# Nanobody mutants against an Enterobacteriaceae lysozyme

A helical phenylalanine, followed directly by a glutamate, marks the site where a 116-residue nanobody is modelled on this Enterobacteriaceae lysozyme. Every structure and binding effect described here is computed, and none has been measured.

Target sequence: MQISNNGIALIKRFEGCRLTAYPDPGTGGDPWTIGYGWTGKVDGKPIKPGMKIDDATADRLLRTGVVSFDQAVSKMLKVSVTQNQYDALVSLAYNIGTRALSTSTLMKKLNAGDVKGKRRLSTVWQILIFLRG

Starting nanobody: QVQLVESGGGLVQPRGSLRLSCAASGFTFSSYAMSWYRQAPGKEREMVSTISSKTGHPNYSDSVKGRFTISRDNAKNTVYLHMNSLKPEDTAVYYCNAGDDDDGPWGQGTQVTVSS

Co-folded model of the target and the binder:
């Protein structure tokens, strides 16, 4: 499976977009961040205070950055899920990281076919529905 | 073990303000989105606000947008809900939650009562 356009839209809504670089909200410094939570290089250049991008660049950076999270979720998932559930898992991986998701109680229960794991995924989906409005 | 402790609720006049706090422990707080929910008597628990861990971006339900402000302090493992322009329909028990675990943790909640 791969993330749908609906999944991309959910990540955009959840993370918000900032077109001027800003310091990490948790540290007050590094890693500097831009777009929808991008911390890598922008056109070969590290993010610096005062760096600006446009909406098209922010979208491109997100779609590029999501590829690795999408691939990781596809590999760690051992059971069938709906597209909406898959999009929710990729959104969660984008937020907390692929390592944290792969070792999470949520992923363990889901892959074991545990009913609680499936309910947990439904709860994550309800958060994403909330974000859609 | 994961714990969430809500506080700051009380009885308030309409158009009044309250600041709720949620102290979290037992997990890596800075890695998780945090959300505020509320439940009025006889109603289902509903999400009113969430804040991203990655970007710190807030989201609000239409019923509270423009009146409530969510924030977080990762150094204190605390999420806040600053509530302004309170209305009687905001009367509920308020809960915080990390968005990835349905079985827990839920705290005891904090009661907000907006008198008429």
């Amino acid at each position: 499976m791969q993330i749908s356009n609906n999944g991309i839209a959910l990540i955009k809504r959840f993370e918000g977009c900032r077109l001027t670089a800003y310091p990490d909200p948790g540290t007050g410094g590094d890693p500097w961040t831009i777009g929808y939570g991008w911390t890598g290089k922008v056109d070969g250049k590290p993010i610096k205070p005062g760096m600006k991008i446009d909406d098209a660049t922010a979208d491109r950076l997100l779609r590029t950055g999501v590829v690795s999270f999408d691939q990781a979720v596809s590999k760690m998932l051992k059971v069938s899920v709906t597209q909406n559930q898959y999009d929710a898992l990729v959104s969660l991986a984008y937020n907390i990281g692929t390592r944290a998701l792969s070792t999470s109680t949520l992923m363990k229960k889901l892959n074991a076919g545990d009913v609680k794991g499936k309910r947990r995924l439904s709860t994550v989906w309800q958060i994403l529905i909330f974000l859609r409005g | 073990q994961v714990q969430l402790v809500e506080s700051g609720g009380g009885l308030v006049q309409p158009r009044g303000s309250l600041r709720l706090s949620c102290a979290a422990s037992g997990f890596t707080f800075s890695s998780y989105a945090m959300s505020w929910y509320r439940q009025a008597p006889g109603k289902e628990r509903e999400m009113v606000s969430t804040i991203s861990s990655k970007t710190g971006h807030p989201n609000y339900s239409d019923s509270v947008k423009g009146r409530f402000t969510i924030s977080r302090d990762n150094a204190k493992n605390t999420v806040y809900l600053h509530m302004n322009s309170l209305k009687p329909e905001d009367t509920a028990v308020y809960y915080c939650n990390a968005g990835d675990d349905d079985d827990g943790p839920w705290g005891q909640g904090t009661q907000v009562t907006v008198s008429s």

Numbering is sequential along each chain and follows no antibody scheme. The phenylalanine and glutamate are target F14 and E15. All mutations are in the nanobody, and each mutant is built on and compared with the baseline, the best design up to that point.

## 1. S31T + G99L

Binder S31 (CDR1) only grazes target N95 and I96, and binder G99 (CDR3) skirts target V124 and I127. The pair is predicted to be beneficial and becomes the baseline. T31 now rests against target I96, while L99 meets target F14 and hydrogen-bonds through its backbone to target R120. Added nonpolar contact probably helps, though neither mutation can be credited alone.

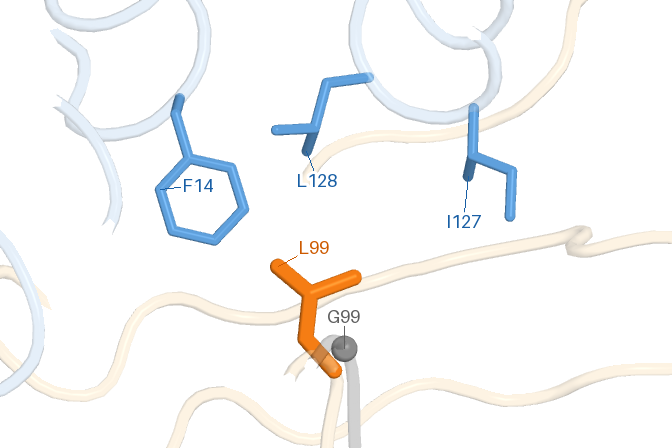
G99L near target F14, I127 and L128, with the old side chain gray, the new one orange and target residues blue. Each close-up shows one of several predicted models, with close polar atoms joined by dashes; the text goes by what most predictions agree on, which may be fewer bonds.

## 2. T31M + T50I

Binder T31 touches target I96, and binder T50 (CDR2) touches target F14 and L131. Predicted affinity is about unchanged, so the baseline stays. M31 only brushes the target, and I50 keeps F14 but loses L131. Binder D102 gains a salt bridge to target K109, so gains and losses may cancel.

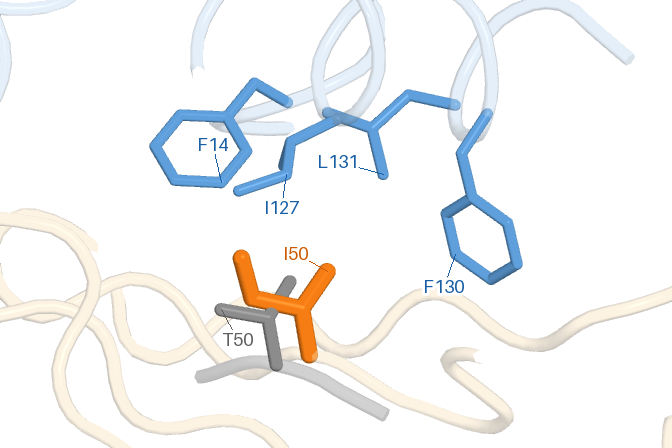
T50I beside target F14, I127, F130 and L131.

## 3. D100N

Binder D100 (CDR3) lies against target L92, and its backbone hydrogen-bonds to target R120. Predicted affinity rises, and N100 is carried forward. The backbone bond remains, but the L92 contact and several others go, so the contacts do not explain the gain. Removing a charge beside a nonpolar surface may help.

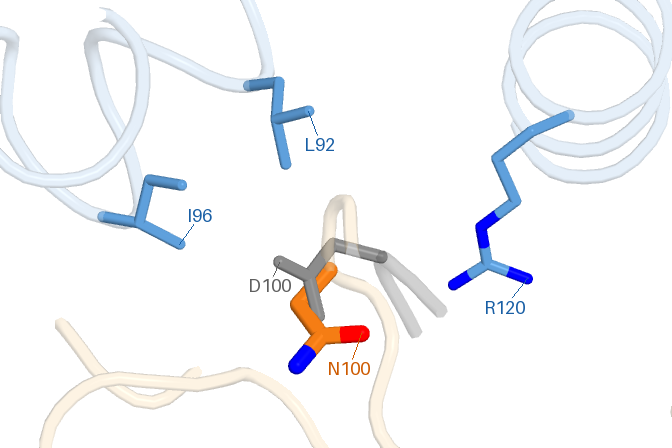
D100N with target L92, I96 and R120.

## 4. H57W

Binder H57 (CDR2) covers target E15 and G16. The mutation is predicted to be neutral and is not kept. W57 holds both contacts and extends to target R18, suggesting that a larger ring fits but adds little.

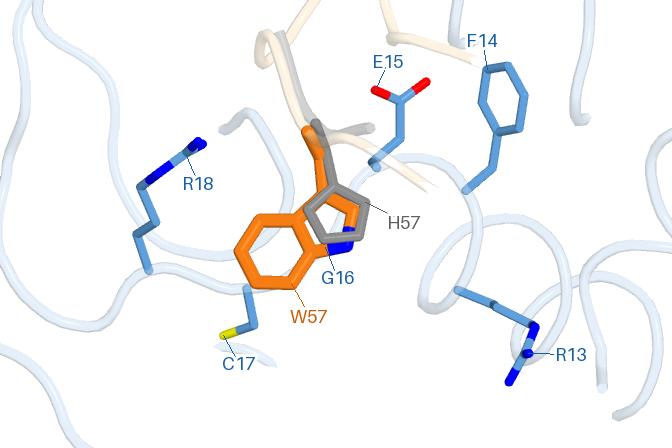
H57W along target residues R13 to R18.

## 5. S52R + K54P

In CDR2, binder S52 touches target F14 and hydrogen-bonds to target E15 and N95, while binder K54 lies along target E15, G37 and Y94. The modelled interaction gets much weaker, and the pair is discarded. The mutant cannot be placed reliably on the target, so its contacts are unknown. Arginine may overfill the serine's space, or proline may distort the loop.

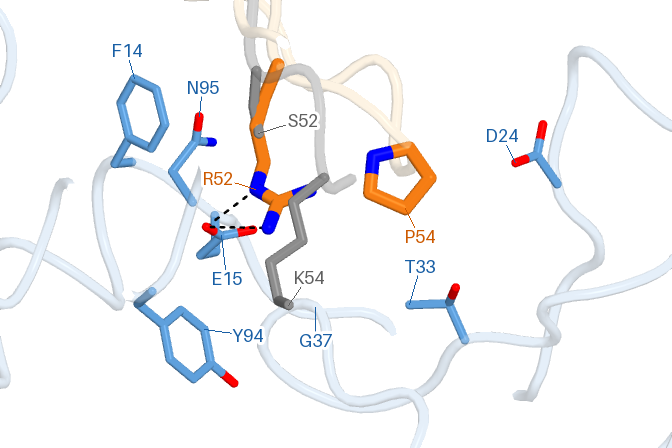
S52R + K54P with target residues including F14, E15, G37, Y94 and N95.

## 6. D102N

Binder D102 (CDR3) touches and hydrogen-bonds to target T105. The modelled interaction is about as strong as before, and the baseline stands. N102 leaves T105 and only skims target R120, which suggests that the lost bond contributes little.

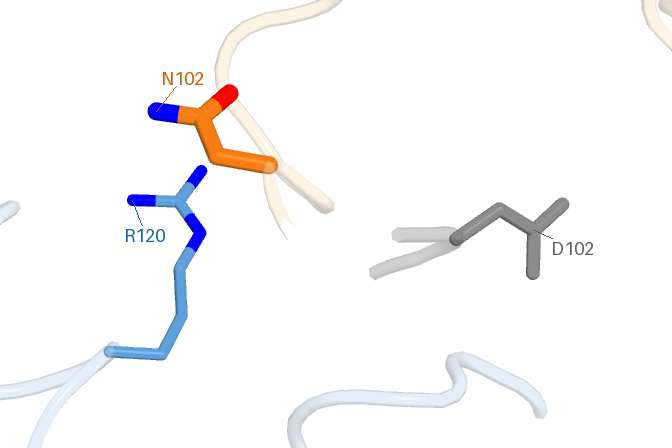
D102N near target R120, with the old binder laid onto the new pose.

## 7. G56S + L99Y

Binder G56 (CDR2) makes slight contact with target P25, and binder L99 sits against target F14 and I127. The pair is predicted to be strongly deleterious and is dropped. S56 remains peripheral, whereas Y99 adds target L92, N95 and V124 and a hydrogen bond to target S91. However, binder T31, S52 and K54 lose contacts with target I96, N95 and G37, respectively. The bulky ring may displace the other loops, although its effect is not isolated.

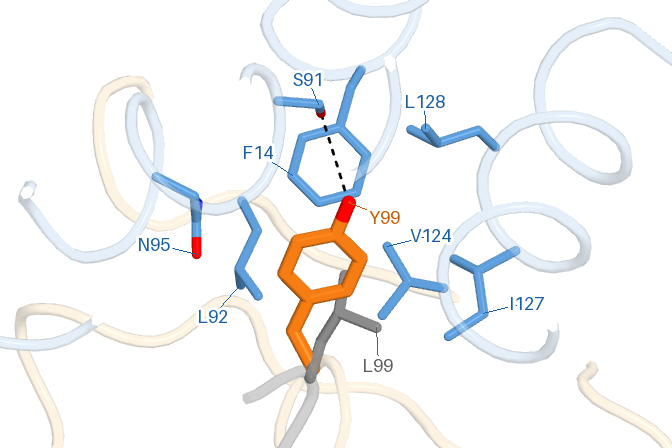
L99Y among target F14, S91, L92, N95, V124 and I127.

## 8. H57K

The ring of binder H57 lies over target E15 and G16. Predicted affinity falls sharply, and histidine stays. K57 retains both contacts and hydrogen-bonds to the backbone of target R13, but the bond from binder S52 to target N95 disappears. Since tryptophan is tolerated, a flat ring may suit this surface better than a flexible, charged chain.

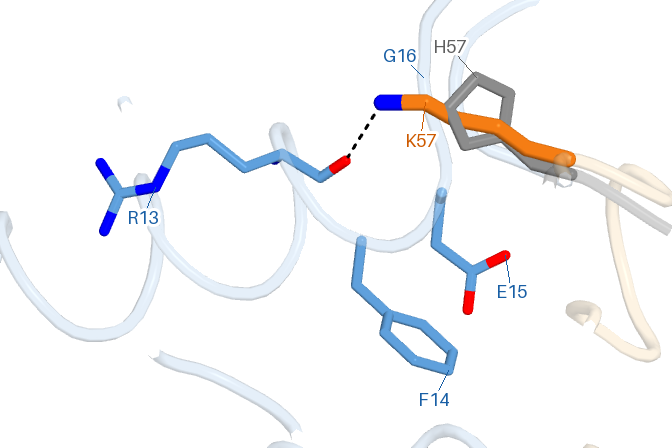
H57K beside target R13, F14, E15 and G16.

## 9. L99M

Binder L99 contacts target F14 and I127. Methionine is predicted to be neutral here and is not adopted. M99 also reaches target L92, N95 and V124, while binder T50 loses target F14. This largely nonpolar pocket appears to accept either side chain.

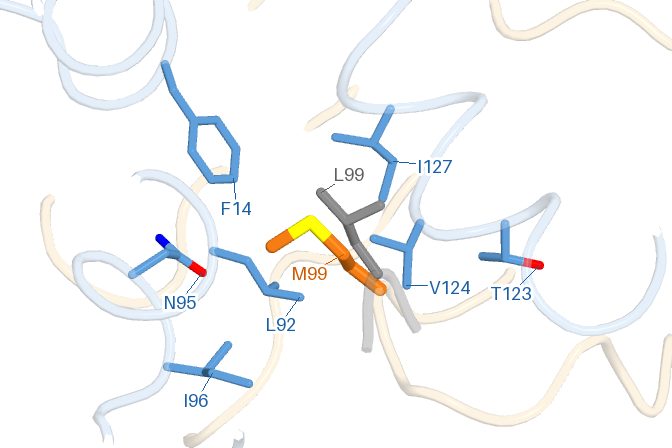
L99M among target F14, L92, N95, V124 and I127.

## 10. T50L

Binder T50 sits against target F14 and L131. The modelled interaction gets stronger, and L50 joins the baseline. Leucine touches the same residues, probably covering them better than the smaller, partly polar threonine. Shape may matter too, since isoleucine in mutant 2 loses L131.

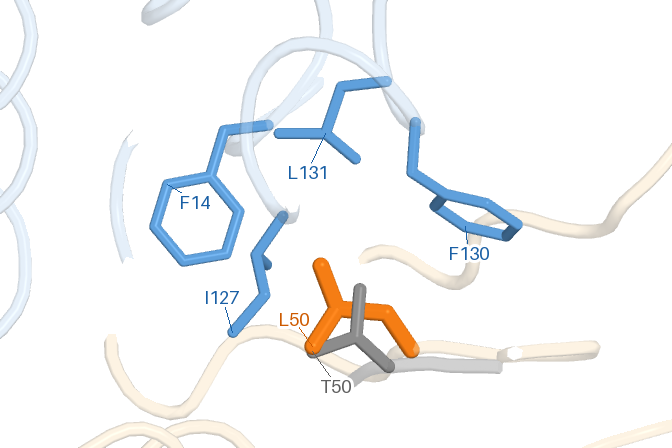
T50L with target F14, I127, F130 and L131.

## 11. L50Y

Binder L50 spans target F14 and L131. Predicted affinity falls steeply, so leucine is retained. Y50 contacts only F14, while binder S52 loses target F14 and binder T31 loses target I96. The rigid ring is probably too large for this space.

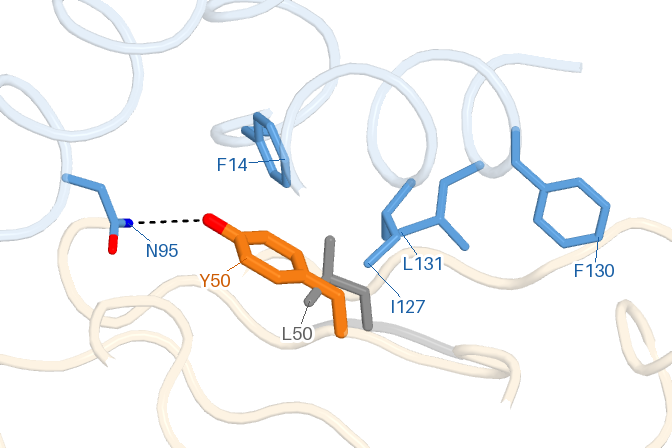
L50Y near target F14, N95, I127, F130 and L131.

## 12. A33L + T55K

Binder A33 (CDR1) touches target F14, and binder T55 (CDR2) hydrogen-bonds to both the backbone and side chain of target E15. The combination is predicted to be highly deleterious and is set aside. L33 adds target L92, but K55 trades E15 for target G37, and binder S52 also loses its bond to E15. Disruption around the glutamate is a plausible cause, as is crowding by L33.

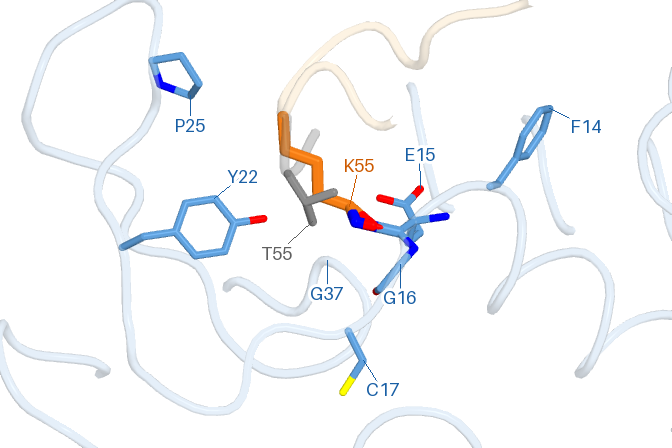
T55K with target residues including E15, G16, Y22, P25 and G37.

## 13. H57S

Binder H57 rests on target E15 and G16. The modelled interaction becomes far weaker, and the baseline is unchanged. S57 reaches only E15. Alongside the lysine and tryptophan results, this points to a preference for an aromatic ring.

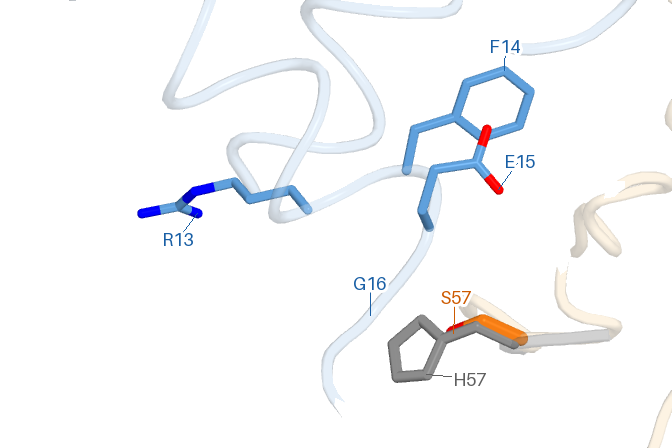
H57S next to target R13, F14, E15 and G16.

## 14. T55N

Binder T55 lies against target E15 and bonds to its backbone and side chain. Predicted affinity falls by a wide margin, and the mutant is not kept. N55 hydrogen-bonds to target Y22 and the backbone of target E15, G16 and G35. Meanwhile, binder S52 loses its bond to target N95, and binder L99 leaves target I127. The new bonds apparently do not make up for threonine's fit against E15.

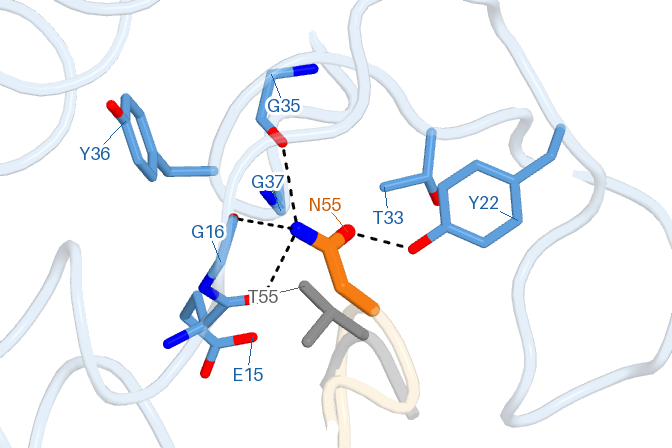
T55N among target E15, G16, Y22 and G35.

## 15. G56L

Binder G56 is only marginally in contact with target P25. The mutation is predicted to be neutral, so glycine stays. L56 settles against P25, suggesting that this edge of the site has spare room but little to offer.

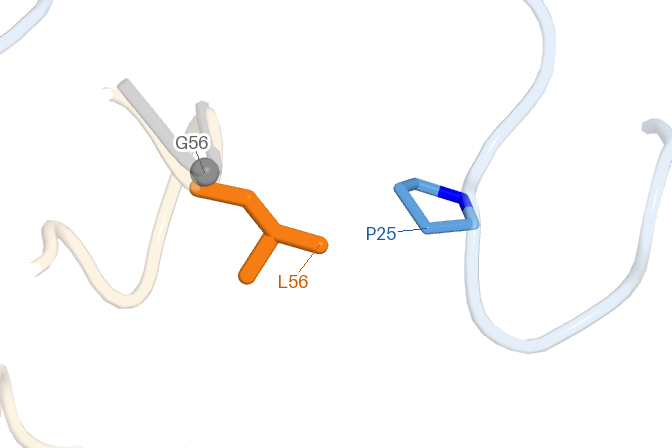
G56L beside target P25.

## 16. L50Y + L99Y

Binder L50 touches target F14 and L131, and binder L99 touches target F14, L92 and I127. Predicted affinity falls heavily, and both leucines remain. Y50 hydrogen-bonds to target N95 but loses L131, while Y99 and binder A33 both lose F14. Crowding is likely, but L50Y is already strongly unfavorable alone, so the share of L99Y is uncertain.

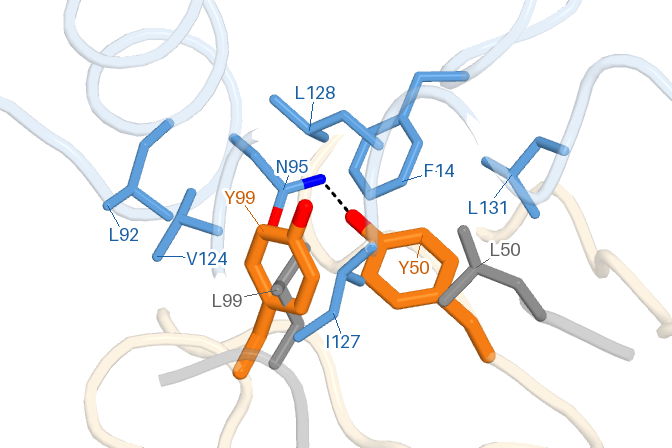
L50Y + L99Y with target F14, L92, N95, I127 and L131.

## 17. K54A

Binder K54 stretches along target E15, G37 and Y94. The modelled interaction gets much weaker, and lysine is kept. A54 makes only glancing contact with target E15, P25 and N95. Lysine's length probably fills this groove, and its charge may complement E15.

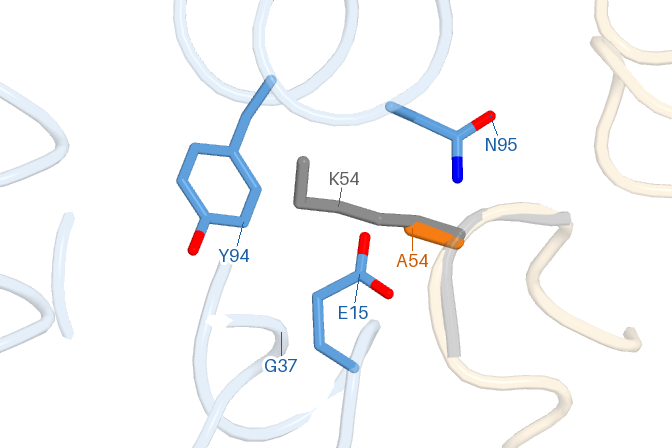
K54A near target E15, G37, Y94 and N95.

## Final design

The best design carries S31T + T50L + G99L + D100N. Its predicted affinity is far higher than that of the starting nanobody, and its interface is modelled with confidence.

Final sequence: QVQLVESGGGLVQPRGSLRLSCAASGFTFSTYAMSWYRQAPGKEREMVSLISSKTGHPNYSDSVKGRFTISRDNAKNTVYLHMNSLKPEDTAVYYCNALNDDDGPWGQGTQVTVSS

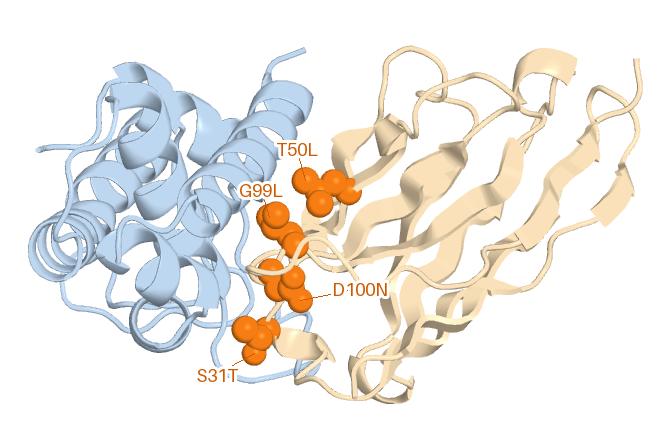
The final complex, with the target pale blue, the binder pale orange and side chains that differ from the start as orange spheres.

## What the target favors

The predictions favor aliphatic side chains around target F14 and the adjoining L92, I127 and L131. Leucine suits binder position 50, and leucine or methionine suits position 99. Binder A33 and M47 also line this nonpolar patch, while binder T31 and Y32 cover target I96.

Around target E15, the predictions favor the original CDR2 chemistry: threonine at binder position 55, the long lysine at 54 and an aromatic ring at 57. Binder S52 bonds to target E15 and N95, although it is never varied alone. In CDR3, asparagine is preferred to aspartate at 100, whereas the single mutations at binder positions 56 and 102 make little predicted difference.

The modelled results argue against tyrosine at binder position 50 and, less certainly, at 99. They also disfavor alanine at 54, asparagine at 55, and lysine or serine at 57. Extra local contacts are no guarantee of a predicted gain, particularly when CDR1 slips off target I96 or binder S52 loses its hydrogen bonds.